Biochemist: The target is a DUF952 domain-containing protein from Streptomyces, possibly a single domain of it, and the binder is a nanobody.

Target sequence: MLLHVVPSAVWSAAPDAPYAPGSLATEGFVHCSADEASALVVAEARYRDVPGPLLVLVIDEERLAGEVRWEGSGGTLFPHVYGPIERDAVTRVLEVRRDADGRARELTPRA

Starting nanobody: EVQLVESGGGLVQPGGSLRLSCAASGFDIVYYDMSWVRQAPGKGLEWIGTIRLGGRTYYNPSLKSLVTISRDNSKNTLYLQMNSLRAEDTATYYCAANEGDSIALRTLKFQYWGQGTTVTVSS

Computed backbone of the complex, before any changes:
């Protein structure tokens, strides 16, 4: 399973289309995380002060049309999806719980 | 229906100042990296700077002393303040946006582009 951090407002903006984040335009692929700990690091580092609900998409890579490549430097590889994320490839949506200081503490099921 | 519409361009004398605006619709700029890019006549694109979705700003080092990028999230509007303008600052100025998942900072590839506003610096 792959994980992807996205603000709720961004995720909901075009619900009838595959999700095509900005990294597709700028880098050619979608940044994903391999596990919850890595997703929380991204949520805190990138989205700390971003208002509103912050989500983590749980993605079944077998449902993606795009190729998944494991890429990176420094001996750590991260999953990159070379294509948009089909909505039916998202099997769960989790929410990031942030504390008063904006730190990303855990992922909780979305009600 | 995403749109970025720049305004505030025009003719200005050398040494003058100008404030450009970029009104965004169809998305909330608070979730996006917002950038200014310019193109002088007959030249390629030049990245001016970016305000990231946390509010932190980054500038082209060659322009840092001349420009200030700000935003008003309640008006969904990006600003570029330019001071001490020179003839070489004559260009079309574009605002551009990428969703916050992009890690590319000094990029000329954007998810959304404005149509541009022209600034002419001439005596």
């Amino acid at each position: 399973m792959l994980l992807h951090v996205v603000p709720s407002a961004v995720w909901s903006a075009a619900p009838d289309a595959p999700y095509a984040p900005g990294s597709l335009a700028t880098e050619g692929f979608v940044h994903c995380s391999a596990d919850e700990a890595s997703a929380l690091v991204v949520a805190e580092a990138r989205y700390r002060d971003v208002p509103g609900p912050l989500l983590v998409l749980v993605i079944d890579e077998e449902r993606l049309a795009g190729e998944v490549r494991w890429e990176g430097s420094g001996g750590t590889l991260f999953p990159h999806v070379y294509g948009p994320i089909e909505r039916d490839a998202v099997t769960r949506v989790l929410e990031v719980r942030r504390d008063a200081d904006g730190r990303a503490r855990e992922l909780t099921p979305r009600a | 229906e995403v749109q970025l519409v720049e305004s505030g361009g025009g003719l200005v004398q050398p040494g003058g100042s100008l404030r450009l605006s970029c009104a965004a619709s169809g998305f909330d700029i608070v979730y996006y990296d917002m950038s200014w890019v310019r193109q002088a006549p007959g030249k390629g694109l030049e990245w001016i700077g970016t305000i990231r979705l946390g509010g932190r700003t980054y500038y082209n080092p060659s322009l840092k002393s001349l420009v200030t990028i700000s935003r008003d999230n309640s008006k969904n509007t990006l600003y570029l303040q330019m001071n001490s303008l020179r003839a070489e600052d004559t260009a079309t100025y574009y605002c551009a946006a990428n969703e916050g998942d992009s890690i590319a900072l000094r990029t000329l590839k954007f998810q959304y582009w404005g149509q541009g506003t022209t600034v002419t610096v001439s005596s």

Where do they meet?

Structural biologist: Numbering each chain sequentially, without an antibody scheme, the target's site has a largely nonpolar patch around V6, P7, V10, Y47, V50 and P51, and a more polar region around Y19, S23, T26, E27, H31 and R46. All structures and binding effects here are computed predictions, not laboratory measurements.

Biochemist: Does the nanobody's S102I mutant hold the target more tightly?

Structural biologist: Seemingly not; its predicted grip loosens greatly. In CDR3, S102 rests against target S23 and hydrogen-bonds to T26 and, through its backbone, R46. Isoleucine lacks the hydroxyl and may crowd this polar spot, though the mutant cannot be placed reliably. The starting design remains the reference, our best so far.

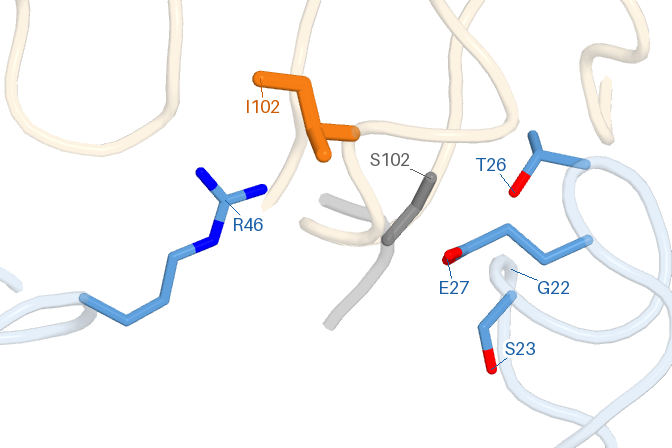
S102I overlaid on the earlier pose near target S23, T26 and R46, with the old side chain gray, the new orange and target residues blue. Here and below, any dashes link polar atoms that lie close in one sampled model; only those that persist from model to model count as bonds in the text.

Biochemist: How should G100N rank against the reference?

Structural biologist: Far below it in predicted binding. The backbone of G100, in CDR3, hydrogen-bonds to target R46. Asparagine may fit this loop conformation poorly, but there is no dependable pose to check.

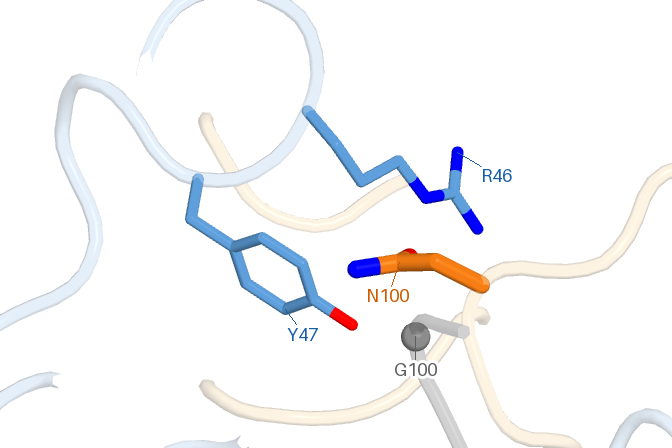
G100N overlaid on the earlier pose near target R46 and Y47.

Biochemist: Would dropping Y31P/N98S mean missing a better binder?

Structural biologist: No, predicted binding declines sharply. Y31 in CDR1 covers target P7, A9, V10, V50 and P51, while N98 in CDR3 touches target T26. Proline probably sacrifices that broad aromatic packing, but the pose is uncertain and either replacement could be responsible.

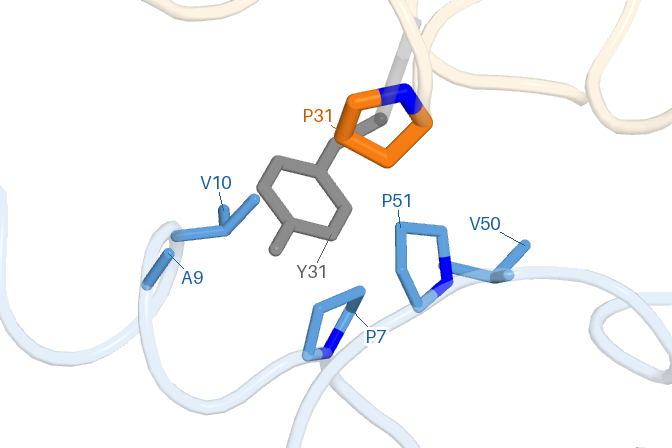
Y31P overlaid on the earlier pose near target P7, V10, V50 and P51.

Biochemist: What happens to binding with I103Y/A104L?

Structural biologist: It is predicted to rise, making this CDR3 mutant the reference. Y103 keeps isoleucine's backbone hydrogen bond to target E27 and contact with target H31, and adds packing against R46; aromatic rings often suit arginine's flat, charged end. L104 leans on target E27, which alanine only grazed. Binder S102 also gains a hydrogen bond to E27, although binder Y31 lets go of target P51. Either replacement may supply the benefit.

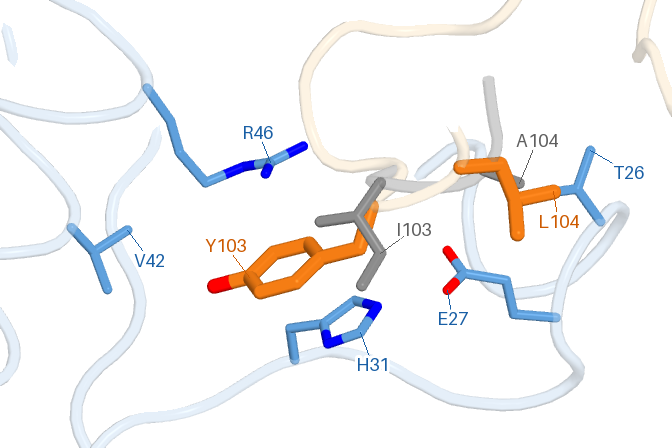
I103Y/A104L near target E27, H31 and R46.

Biochemist: Is L105I harmful or helpful?

Structural biologist: Helpful, by prediction, so it joins the reference. Neither side chain at this CDR3 position steadily touches the target. Binder R52 gains a hydrogen bond to target R46's backbone, while binder D101 loses packing against target G22 and S23. The loop may settle differently, but the contacts offer no clear explanation.

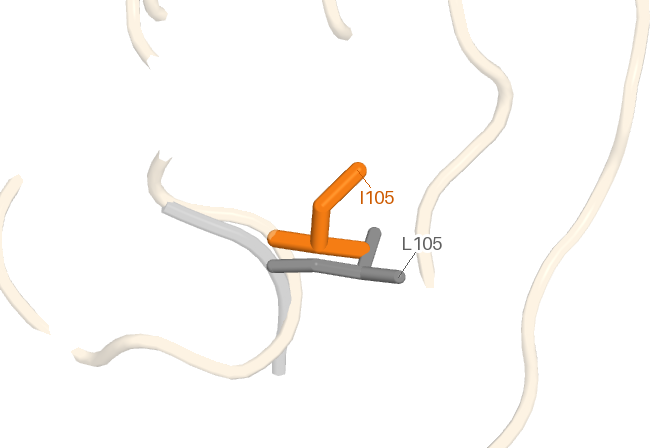
L105I, with no target residue close enough to draw.

Biochemist: Does E99G/G100H hold on more tightly?

Structural biologist: Seemingly yes, as modelled, and it becomes the reference. In CDR3, G100 only skims target R46 and Y47. H100 nestles against target V6, P7, V10 and Y47, hydrogen-bonds to Y19 and Y47, and bonds through its backbone to R46 and Y47. A ring with polar nitrogens plausibly suits a greasy recess edged by hydroxyls. G99 gives up glutamate's hydrogen bond to target G22, but its flexibility might help histidine fit, so the credit belongs to the pair.

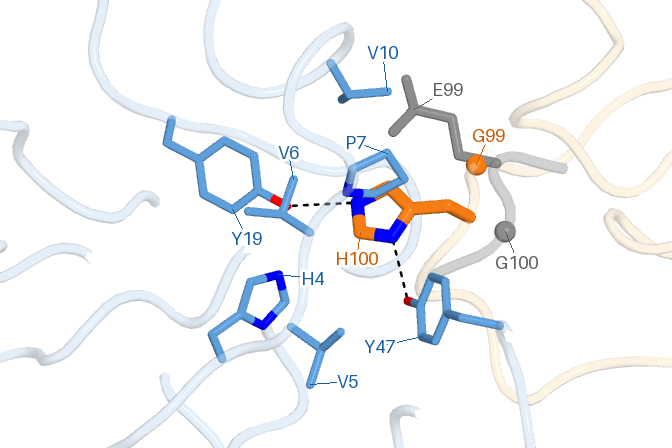
E99G/G100H near target V6, P7, V10, Y19 and Y47.

Biochemist: Where does R56S rank?

Structural biologist: About level with the reference in predicted binding, so it is not adopted. Neither residue at this CDR2 position has a lasting target contact, which probably explains the tolerance.

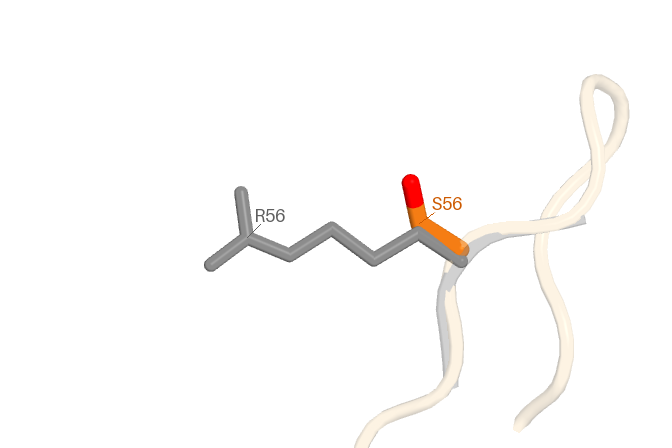
R56S, with no target residue close enough to draw.

Biochemist: If I skip L53Y/Y103H, do I miss a better binder?

Structural biologist: No, computed binding falls steeply. L53 in CDR2 lies against target Y47 and V50; tyrosine keeps V50 but trades Y47 for packing and a hydrogen bond at R46. Binder Y31 also loses its bond to target P51. H103 retains Y103's partners, though its smaller ring may cover them less well. The two effects cannot be separated.

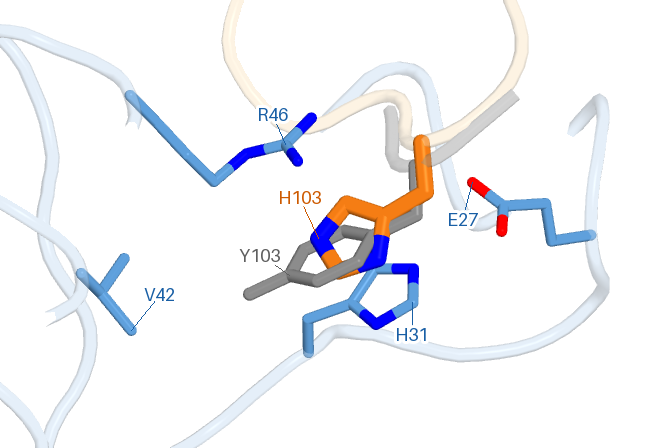
Y103H near target E27, H31 and R46.

Biochemist: What does Y103I/L108G do to binding?

Structural biologist: It is expected to drop a long way. Returning to isoleucine removes the packing against target R46, suggesting that the ring matters. L108, also in CDR3, makes no steady target contact, but glycine there could loosen the loop.

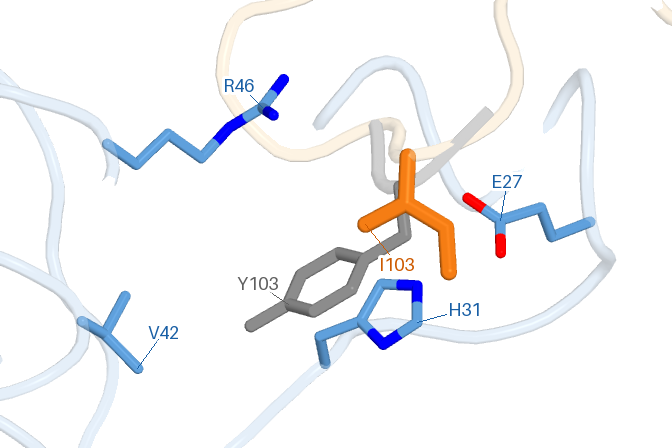
Y103I near target E27, H31 and R46.

Biochemist: Does Y103G/L104H harm or help?

Structural biologist: It harms predicted binding. G103 keeps the backbone bond to target E27 but has no side chain for target H31 and R46. H104 only brushes E27, and binder H100 loses target V10. Reduced packing is the likely cost.

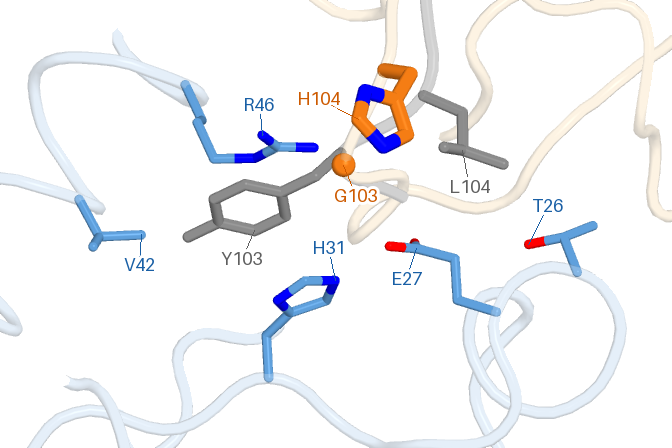
Y103G/L104H near target E27, H31 and R46.

Biochemist: Does N98Q/F110Y tighten the grip?

Structural biologist: Seemingly not; the modelled grip loosens. Both CDR3 positions graze target T26 in the reference. Q98 loses that touch and Y110 adds nothing, changes too small to explain the decline.

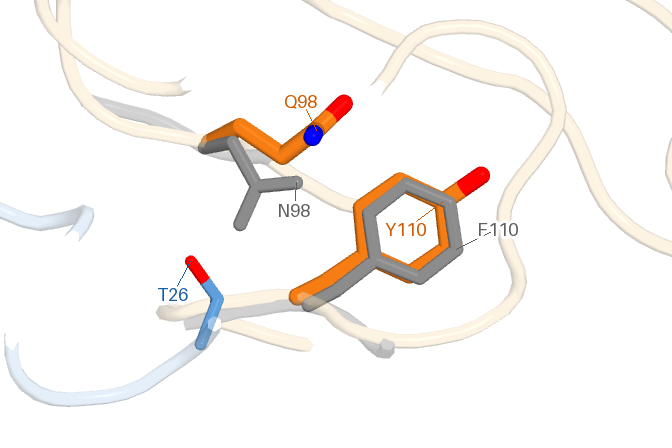
N98Q/F110Y near target T26.

Biochemist: How does R106G rank against the reference?

Structural biologist: Roughly level, by prediction, and the reference stands. This CDR3 position makes no sustained target contact before or after, so its charge seems dispensable.

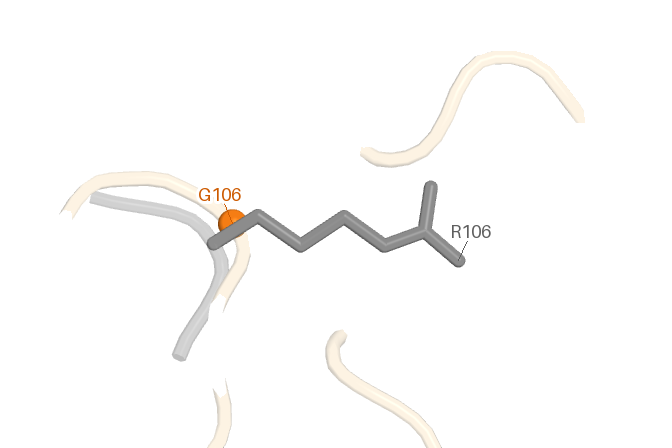
R106G, with no target residue close enough to draw.

Biochemist: Would leaving out V30W/L104R cost me a better binder?

Structural biologist: No, predicted binding is far weaker. V30 in CDR1 touches target P51, and binder L104 touches target E27. Tryptophan might be too bulky, or arginine a poor substitute for leucine, but without a trustworthy pose both remain guesses.

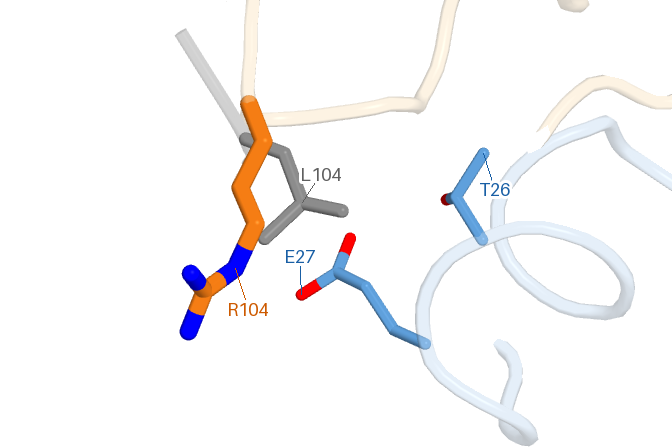
L104R near target T26 and E27.

Biochemist: What happens with L104R/K109L?

Structural biologist: Computed binding goes down. Arginine might be expected to pair with target E27, yet R104 loses leucine's packing and finds no steady partner. CDR3 position 109 just brushes target T26 either way. That points toward L104R, without isolating it.

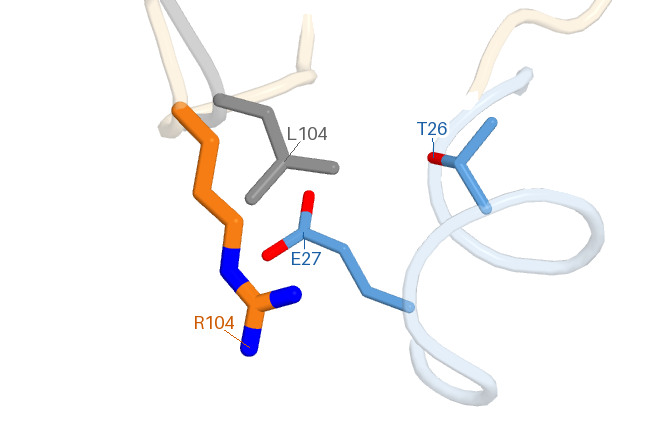
L104R beside target T26 and E27.

Biochemist: Is Y31F/D101S harmful or helpful?

Structural biologist: Very harmful, the prediction suggests. Binder Y31 hydrogen-bonds to target P51's backbone, which phenylalanine's side chain cannot do. D101 in CDR3 bonds to the backbones of target G22 and S23 and to S23's side chain, a network serine is probably too short to reproduce. The mutant's placement is unreliable, and either loss could matter.

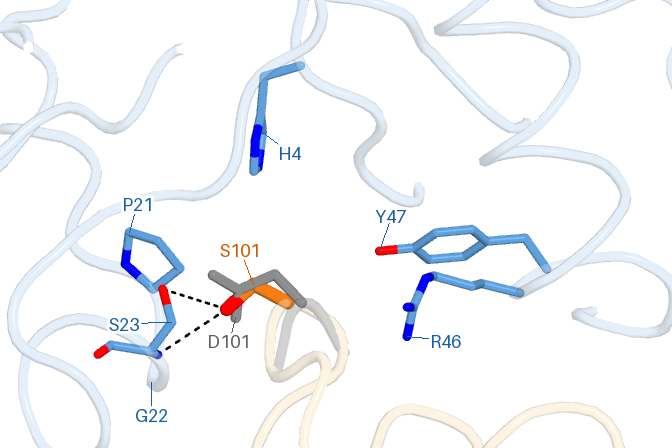
D101S near target P21, G22 and S23.

Biochemist: Does V30T hold the target more tightly?

Structural biologist: Seemingly not; its predicted grip is similar, so valine stays. Threonine has much the same shape and preserves the packing against target P51, although binder Y31's hydrogen bond there disappears.

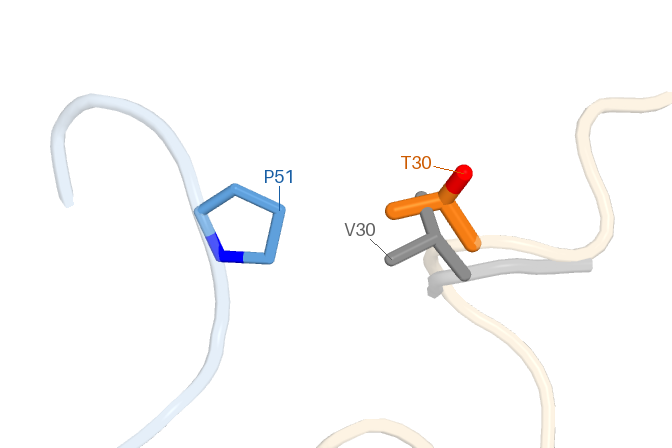
V30T near target P51.

Biochemist: How should L53D be ranked?

Structural biologist: Far below the reference in predicted binding. Aspartate loses target Y47 and, despite bonding to target D49's backbone, brings two negative charges together. Binder H100 also loses its packing against target V6, P7 and V10. Repulsion and poorer nonpolar contact probably both contribute.

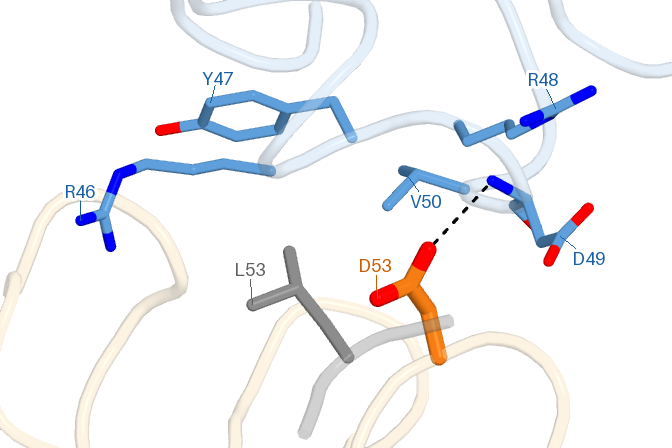
L53D near target Y47, D49 and V50.

Biochemist: Which design comes out best overall?

Structural biologist: The one carrying E99G/G100H/I103Y/A104L/L105I. It is predicted to bind far better than the start, with a confidently modelled interface.

Its sequence: EVQLVESGGGLVQPGGSLRLSCAASGFDIVYYDMSWVRQAPGKGLEWIGTIRLGGRTYYNPSLKSLVTISRDNSKNTLYLQMNSLRAEDTATYYCAANGHDSYLIRTLKFQYWGQGTTVTVSS

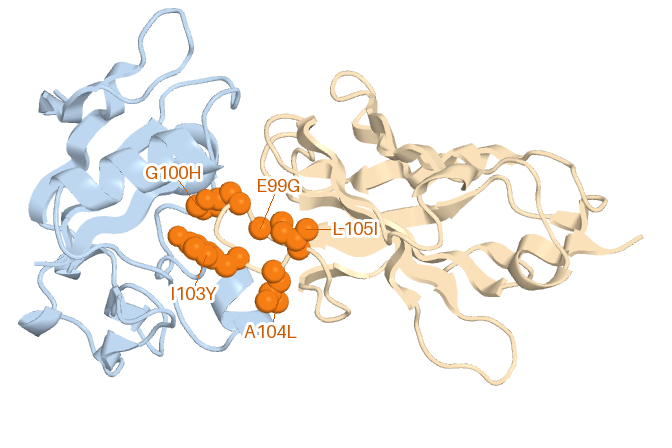
The final complex, with the target pale blue, the binder pale orange and side chains that differ from the start as orange spheres.

Biochemist: So what does this target want from a binder?

Structural biologist: The predictions favor a CDR3 that combines packing with hydrogen bonds: histidine at 100, alongside glycine at 99, for the target's recess by Y19 and Y47; aspartate at 101 for target G22 and S23; a small serine at 102; tyrosine at 103 against target H31 and R46; and leucine at 104 against target E27. Isoleucine at 105 seems to help indirectly. On the nonpolar patch, they favor binder Y31 and L53, with valine or threonine at 30.

They disfavor acid at binder position 53, isoleucine at 102 and asparagine at 100. Shrinking Y103, putting arginine at 104 and replacing Y31 or D101 also look unfavorable, though those warnings rest on paired replacements.